How does a small helical protein hold on to a surface that is part grease and part charge? Our target, a PTS sugar transporter subunit IIB from Anaerococcus, poses that problem: its site sets exposed hydrophobic side chains among polar groups that are costly to strip of water. All the structures and binding effects we discuss come from computation, not experiment.

The target: MGAEILLFRIDERLLHGQGQIWIRHCGANSVICVNDKAANDPVQQNLMKAMIDKSIAVSFYGVDKFISIFDKASPRQRFFIVVGSTQDAIKIIKSGIPIKEVNIGNIHDGEGKERITRAIYLSESDKDNLRKMRDDYNISFNTRSTPSGSDGSKEVDINDYL

The starting minibinder: QREEELRRLVQELLAAAERGDVEAMEELYARLAELVADDEQYRESLAKMWEDVLEYYEEVQEARQ

Predicted structure:
Amino acid sequence: MGAEILLFRIDERLLHGQGQIWIRHCGANSVICVNDKAANDPVQQNLMKAMIDKSIAVSFYGVDKFISIFDKASPRQRFFIVVGSTQDAIKIIKSGIPIKEVNIGNIHDGEGKERITRAIYLSESDKDNLRKMRDDYNISFNTRSTPSGSDGSKEVDINDYL
Amino acid sequence: QREEELRRLVQELLAAAERGDVEAMEELYARLAELVADDEQYRESLAKMWEDVLEYYEEVQEARQ
Repeated sequence: MGAEILLFRIDERLLHGQGQIWIRHCGANSVICVNDKAANDPVQQNLMKAMIDKSIAVSFYGVDKFISIFDKASPRQRFFIVVGSTQDAIKIIKSGIPIKEVNIGNIHDGEGKERITRAIYLSESDKDNLRKMRDDYNISFNTRSTPSGSDGSKEVDINDYL
Repeated sequence: QREEELRRLVQELLAAAERGDVEAMEELYARLAELVADDEQYRESLAKMWEDVLEYYEEVQEARQ
């Protein structure tokens, strides 16, 4: 049995308290934050690691570095992977890393974005990336903000907005 | 040593948010702010973390409704 990706999440906040709940729920033994800015910010890394249980390995990589090393993962690793944007997500998927489902957790408001939920705002560029994931790579989506959906938010079919 | 204390306080802050204890959350944030008072980069990152913790607290409260 090879290394396994238990959750692949897009969250512009990267690793937060909800990330901790997800990690506990999905059974990951390894967390990878893939973000160029965070990979070069040891202060941010220290605060993110402080939010995660000591027993779980936490690693930070830039996008290209992550892609280059993923095939070296130990077969015992069970990953929670978080990225900060749809742009980084599609780049990872295009590289052939075996992702089948993308959790869309948080994408911040911005100029020209459409509000999908209180946590998810999509630009046309975001939508183009998500369409490509769906159409070219057979990716399915979910918008659960927590593993159980117990935060009271209604799960939305993101495909209705693509 | 500072990283270990920071980790402990952050974990306590998350636990306070999970139980809805706003007074404890504010006290713990004040202690975190004091711990990094001499470091502008840490203060800026801590302030961003606080916003995320408040959002987490709100989500937990909504789930209880």

The binder's first and third helices face a patch formed by the target's Val43, Leu47, Ala50 and Met51, with the third extending toward the target's Arg13, His16 and Ile21. Each step modifies the current lead, the best design so far, and substitutions always refer to the binder.

## Step 1: Positions 6, 18 and 55

With Leu6Met, Glu18Asp and Glu55Lys, predicted affinity decreases. No reliable pose emerges. In the lead, Leu6 rests on the target's Leu47, Glu18 grazes its Arg24, and Glu55 forms a salt bridge with its Arg13. Lysine facing that arginine could be repulsive, though we cannot separate the three substitutions.

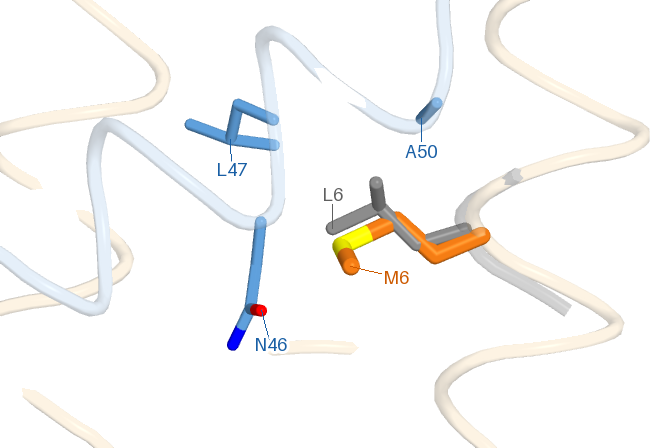
Leu6Met beside the target's Asn46, Leu47 and Ala50, with the old side chain gray, the new one orange and target residues blue. Here and below, any dashes link polar atoms that lie close in one sampled model; the text counts only contacts that most of the models share.

## Step 2: Positions 49 and 62

Met49Leu and Glu62Arg raise predicted affinity, and both enter the current lead. Where methionine only brushed the target's Leu47 and Met51, leucine packs against them. Position 62 trades a salt bridge with the target's Arg118 for contact with its Asp151. Better hydrophobic fit or a positive charge near that acid could be responsible.

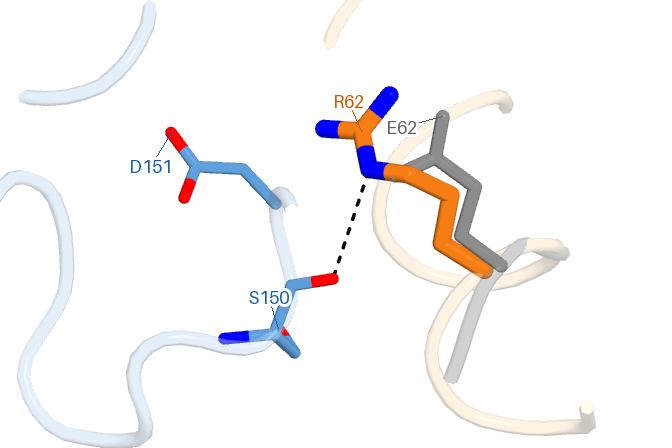
Glu62Arg near the target's Ser150 and Asp151, with the old binder laid onto the new pose.

## Step 3: Position 41

Gln41Trp is expected to hurt binding badly. Glutamine lies against the target's Val43, but with tryptophan the complex cannot be placed with confidence. A large, rigid ring probably fits poorly here, even beside a hydrophobic partner.

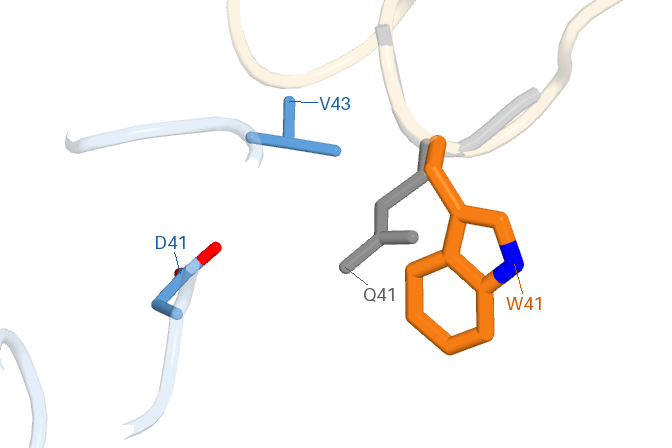
Gln41Trp beside the target's Asp41 and Val43.

## Step 4: Positions 3, 45 and 59

For Glu3Arg, Ser45Asp and Glu59Lys, predicted affinity is far lower. The pose becomes uncertain. In the lead, Glu3 hydrogen-bonds to the target's Asn46, while Glu59 touches its Ile21 and bonds to its Ser150. Both charges are reversed, and Asp45 may add a penalty by putting charge near the target's Val43 and Leu47.

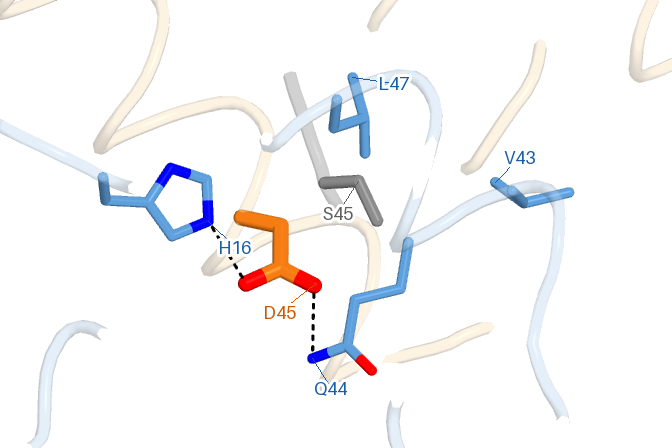
Ser45Asp among the target's His16, Val43, Gln44 and Leu47.

## Step 5: Positions 10 and 62

Val10Glu with Arg62Glu is predicted to destabilize the complex severely. No dependable pose remains. Val10 sits on the target's Ala50 and Met51, where a carboxylate would likely lose water without finding a partner. The other substitution undoes the arginine beside the target's Asp151, so the blame may be shared.

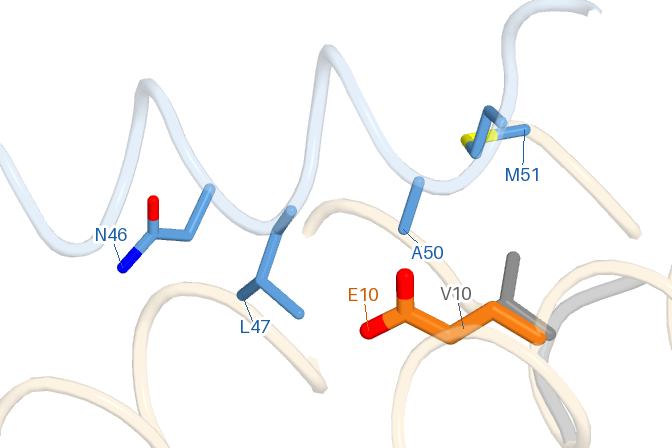
Val10Glu overlaid on the earlier pose, near the target's Leu47, Ala50 and Met51.

## Step 6: Positions 3, 7 and 46

Predicted affinity falls with Glu3Leu, Arg7Lys and Leu46Ile. Leu3 still touches the target's Asn46 but cannot hydrogen-bond as glutamate did. Lys7 gives up arginine's packing on the target's Ala50 and Lys54, merely skimming Asn46. Ile46 makes fuller contact with the target's Leu47, apparently too little to compensate.

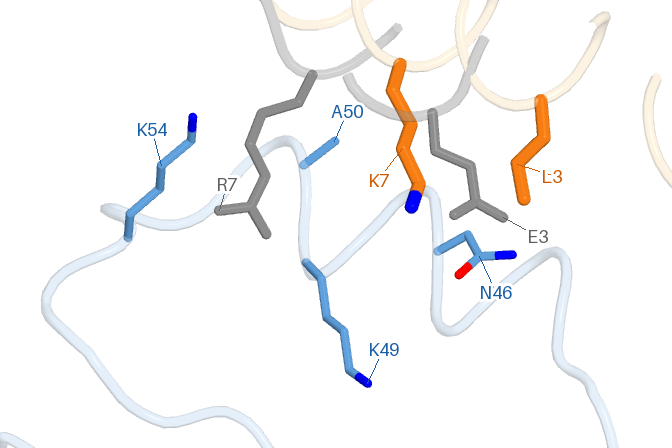
Arg7Lys and Glu3Leu beside the target's Asn46, Lys49, Ala50 and Lys54.

## Step 7: Positions 42, 45 and 55

Combining Tyr42Glu, Ser45Ala and Glu55His sharply decreases predicted affinity. The variant has no trustworthy pose. Tyr42 does two jobs in the lead, covering the target's Val43 and Leu47 and hydrogen-bonding to its Asn46. Glutamate is a poor substitute for that ring, and His55 is unlikely to preserve the salt bridge to the target's Arg13.

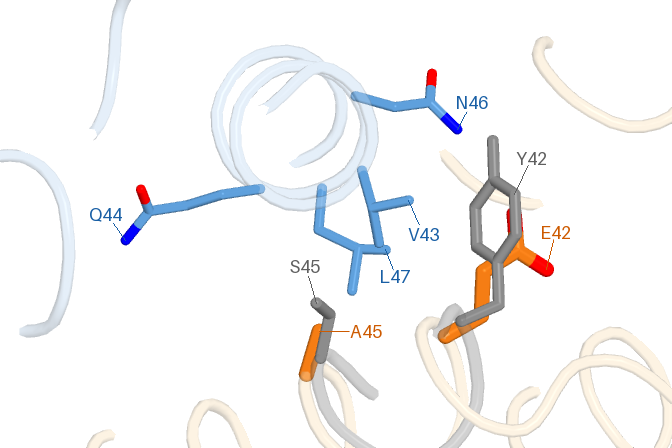
Tyr42Glu and Ser45Ala near the target's Val43, Gln44, Asn46 and Leu47.

## Step 8: Positions 41 and 42

Gln41Lys and Tyr42Ala are expected to hurt considerably. The binder's placement is unresolved. Both original residues lean on the target's Val43, and alanine is presumably too short to replace tyrosine there. Lysine's own effect is unknown.

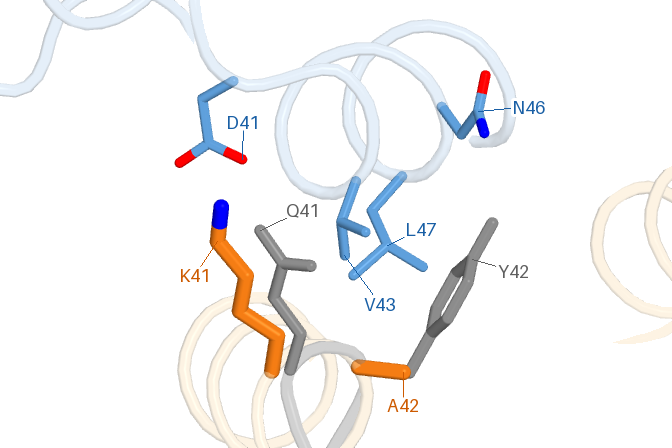
Tyr42Ala and Gln41Lys overlaid on the earlier pose, by the target's Asp41, Val43, Asn46 and Leu47.

## Step 9: Positions 49, 55 and 59

Leu49Tyr, Glu55Trp and Glu59Lys leave predicted affinity much lower. Without a credible pose, we reason from the lead. Tyrosine may crowd the target's Leu47 and Met51, tryptophan cannot form the salt bridge to its Arg13, and lysine replaces the acid bonded to its Ser150.

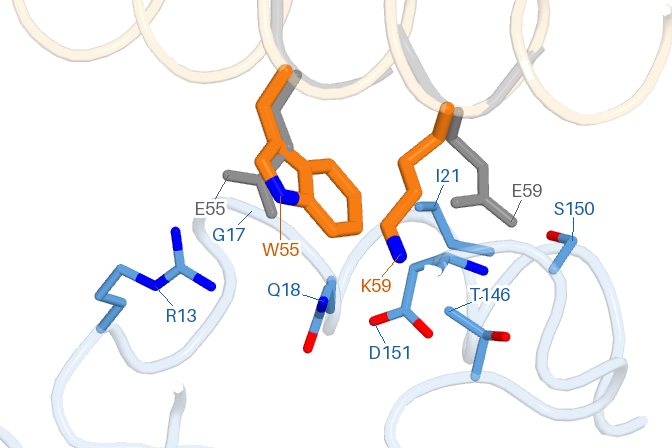
Glu59Lys and Glu55Trp overlaid on the earlier pose, near the target's Arg13, Gln18, Ile21 and Ser150.

## Step 10: Positions 10 and 48

Predicted affinity drops steeply with Val10Phe and Lys48Glu. No convincing pose is found. Lys48 has only glancing contact with the target's His16, so suspicion falls on position 10: phenylalanine stays hydrophobic but may overfill valine's space against the target's Ala50 and Met51.

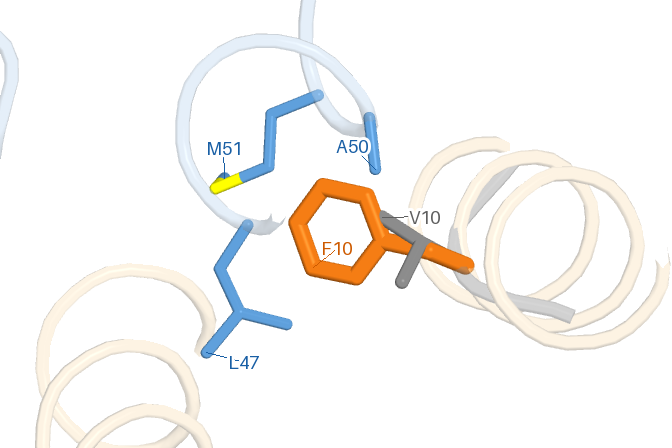
Val10Phe overlaid on the earlier pose, against the target's Leu47, Ala50 and Met51.

## Step 11: Positions 42 and 55

Together, Tyr42Ala and Glu55Gln are predicted to destabilize the complex greatly. The pose is again unreliable. Alanine removes the ring covering the target's Val43 and Leu47, while glutamine keeps glutamate's shape but lacks the charge that pairs with its Arg13. Either loss could matter.

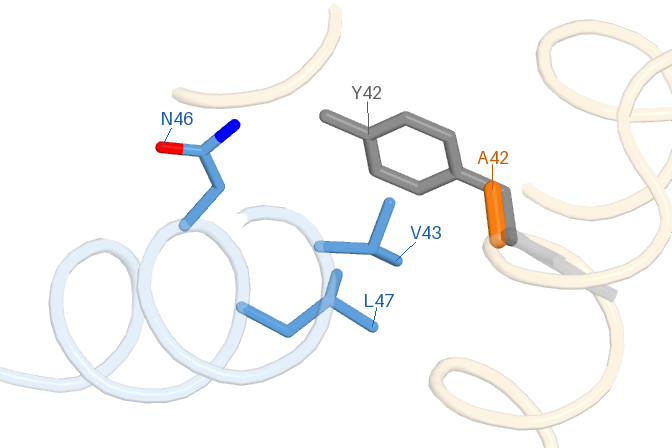
Tyr42Ala overlaid on the earlier pose, by the target's Val43, Asn46 and Leu47.

## Step 12: Positions 7, 33 and 59

With Arg7His, Ala33Gln and Glu59Asp, predicted affinity increases, and all three join the current lead. Histidine keeps arginine's packing on the target's Ala50 and Lys54 and adds hydrogen bonds to the backbone of its Lys49 and Ile52, bonds arginine had made only in the starting design.

Position 33, on the second helix, has no lasting target contact before or after. The shorter Asp59 lets go of the target's Ile21 and Ser150, while the binder's Tyr56 gains a hydrogen bond to the target's Arg24. The new bonds plausibly explain the gain, but no substitution is isolated.

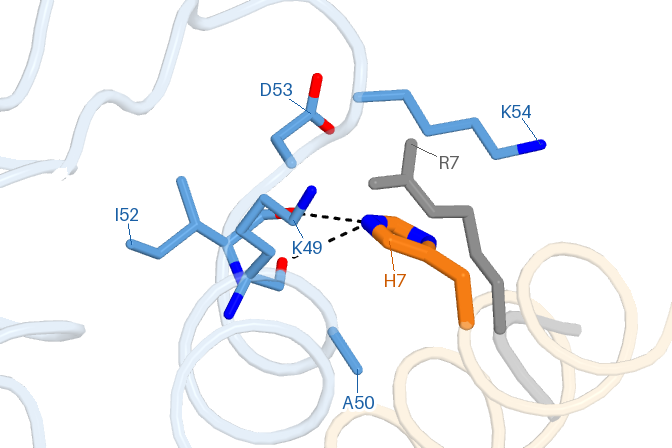
Arg7His beside the target's Lys49, Ala50, Ile52 and Lys54.

## Step 13: Positions 6 and 11

Leu6Tyr plus Gln11Phe makes predicted affinity far lower. No pose is well supported. Gln11 hydrogen-bonds to the target's backbone at Ala50 and Met51, which a phenylalanine side chain cannot do. Tyrosine may also be too bulky for leucine's place against the target's Leu47.

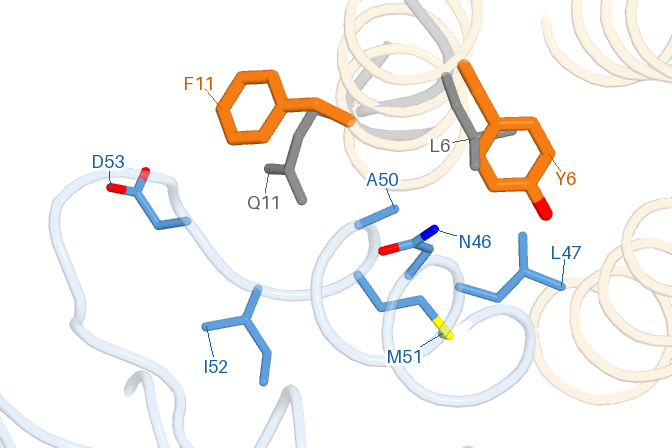
Gln11Phe and Leu6Tyr overlaid on the earlier pose, near the target's Leu47, Ala50, Met51 and Ile52.

## Step 14: Position 7

His7Asn alone brings a large decrease in predicted affinity. Asparagine still touches the target's Ala50 but loses Lys54 and the backbone bonds to Lys49 and Ile52. Being polar seems insufficient: the side chain also needs the right reach and geometry.

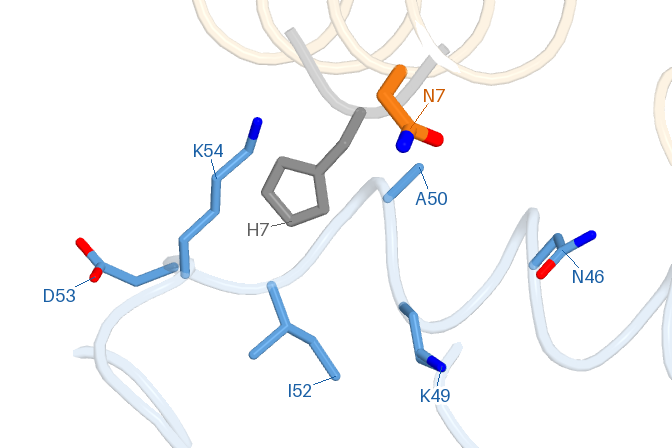
His7Asn near the target's Lys49, Ala50, Ile52 and Lys54.

## Step 15: Positions 7 and 56

His7Glu and Tyr56Trp are expected to hurt substantially. Glu7 packs on the target's Ala50 and Lys54 and forms a salt bridge with the latter, but loses histidine's backbone bonds. Trp56 keeps the target's Ile21 and reaches its Gln18, yet drops the bond to Arg24. Elsewhere, Asp59 pairs with the target's Arg118 and Ala63 meets its Asp151. These additions apparently do not repay the losses.

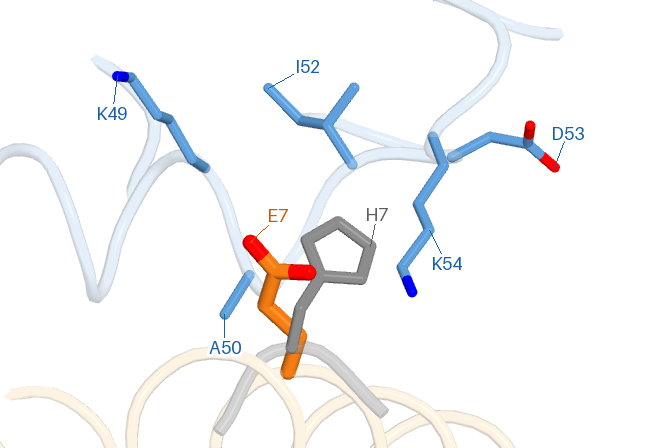
His7Glu beside the target's Lys49, Ala50, Ile52 and Lys54.

## Step 16: Position 42

Tyr42Gln is predicted to destabilize the complex strongly. It leaves no believable pose. Glutamine could in principle hydrogen-bond to the target's Asn46, but offers no ring to cover Val43 and Leu47. This single substitution suggests that tyrosine's packing is important, consistent with the glutamate and alanine variants.

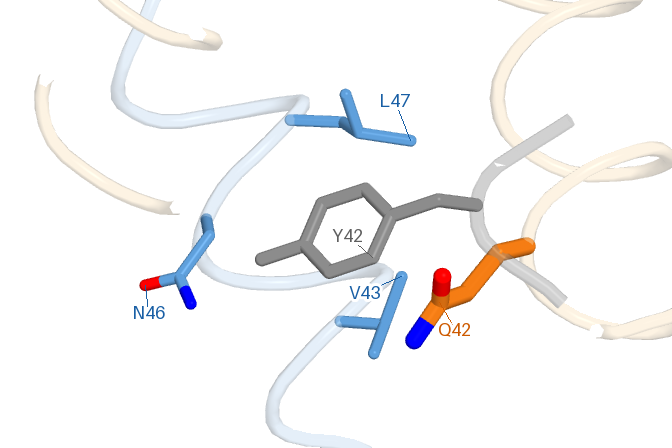
Tyr42Gln beside the target's Val43, Asn46 and Leu47.

## Step 17: Positions 6, 52 and 55

Predicted affinity is much lower with Leu6Arg, Asp52Tyr and Glu55Leu. The binding geometry is uncertain. Arginine brings charge toward the target's Leu47, tyrosine replaces a small acid hydrogen-bonded to its His16, and leucine cannot pair with its Arg13. Each is a plausible mismatch.

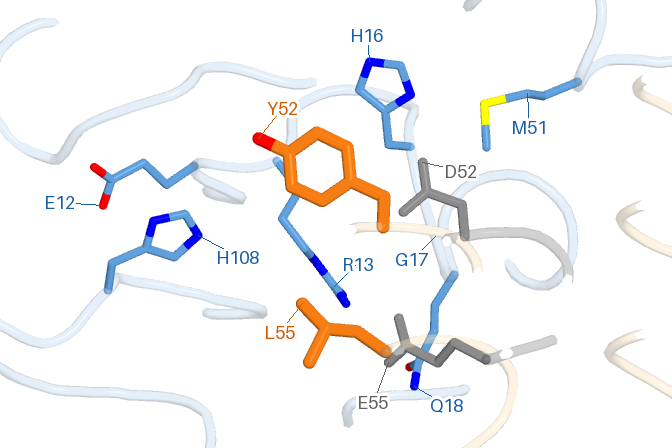
Asp52Tyr and Glu55Leu near the target's Arg13, His16, Gly17 and Met51.

## Step 18: Positions 18 and 63

Glu18Ser and Ala63Ser leave predicted affinity essentially unchanged, and we keep the current lead. Position 18 loses a salt bridge with the target's Arg24, and position 63 loses contact with its Ser150, while the binder's Asp52 gains a bond to the target's Gly17 backbone. The lost contacts may be dispensable, or the changes may cancel.

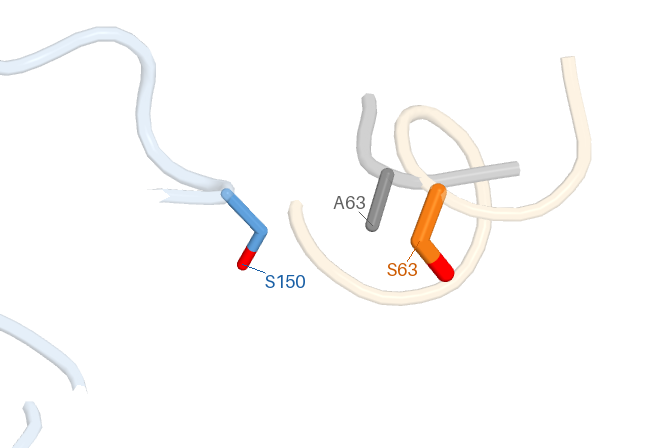
Ala63Ser beside the target's Ser150.

## Step 19: Position 45

Ser45Gly increases predicted affinity greatly and is carried forward. Serine packed on the target's Leu47, whereas glycine hardly reaches it. Yet the binder gains contacts elsewhere: Leu6 with the target's Asn46, Val53 with its Met51, and a hydrogen bond from Gln11 to its Ile52 backbone. Glycine usually costs helix stability, but removing this side chain may let both helices settle closer.

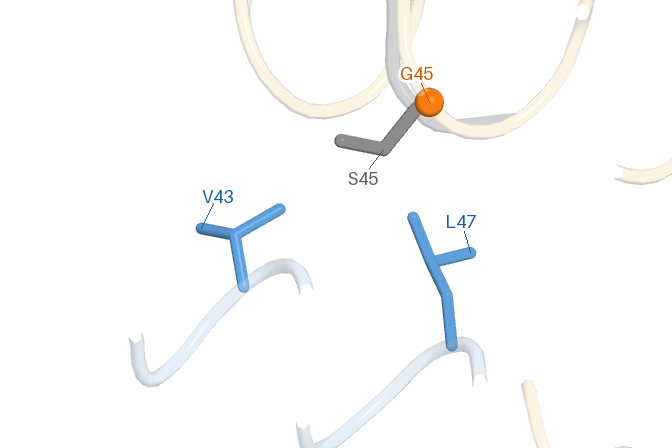
Ser45Gly near the target's Val43 and Leu47.

## What the target asks of a binder

The best design carries Arg7His, Ala33Gln, Ser45Gly, Met49Leu, Glu59Asp and Glu62Arg. Its modelled interface is confident and its predicted affinity far above the start.

Its sequence: QREEELHRLVQELLAAAERGDVEAMEELYARLQELVADDEQYREGLAKLWEDVLEYYEDVQRARQ

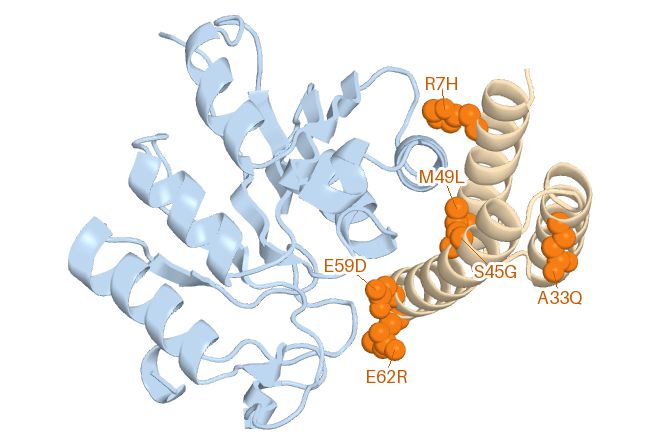
The final complex, with the target pale blue, the binder pale orange and side chains that differ from the start as orange spheres.

The predictions favor modest hydrophobic side chains at binder positions 6, 10, 14, 49 and 53, covering the target's Leu47, Ala50 and Met51. Single substitutions give the clearest preferences: histidine at 7 for backbone hydrogen bonds, tyrosine at 42 for packing and a bond to the target's Asn46, glycine at 45, and glutamine over tryptophan at 41.

With less certainty, they favor Gln11 against the target's backbone, Asp52 by its His16, Glu55 opposite its Arg13, Tyr56 at its Ile21 and Arg24, and Arg62 near its Asp151. They argue against putting charge or extra bulk into the hydrophobic patch, and against trading well-placed hydrogen bonds for a new salt bridge.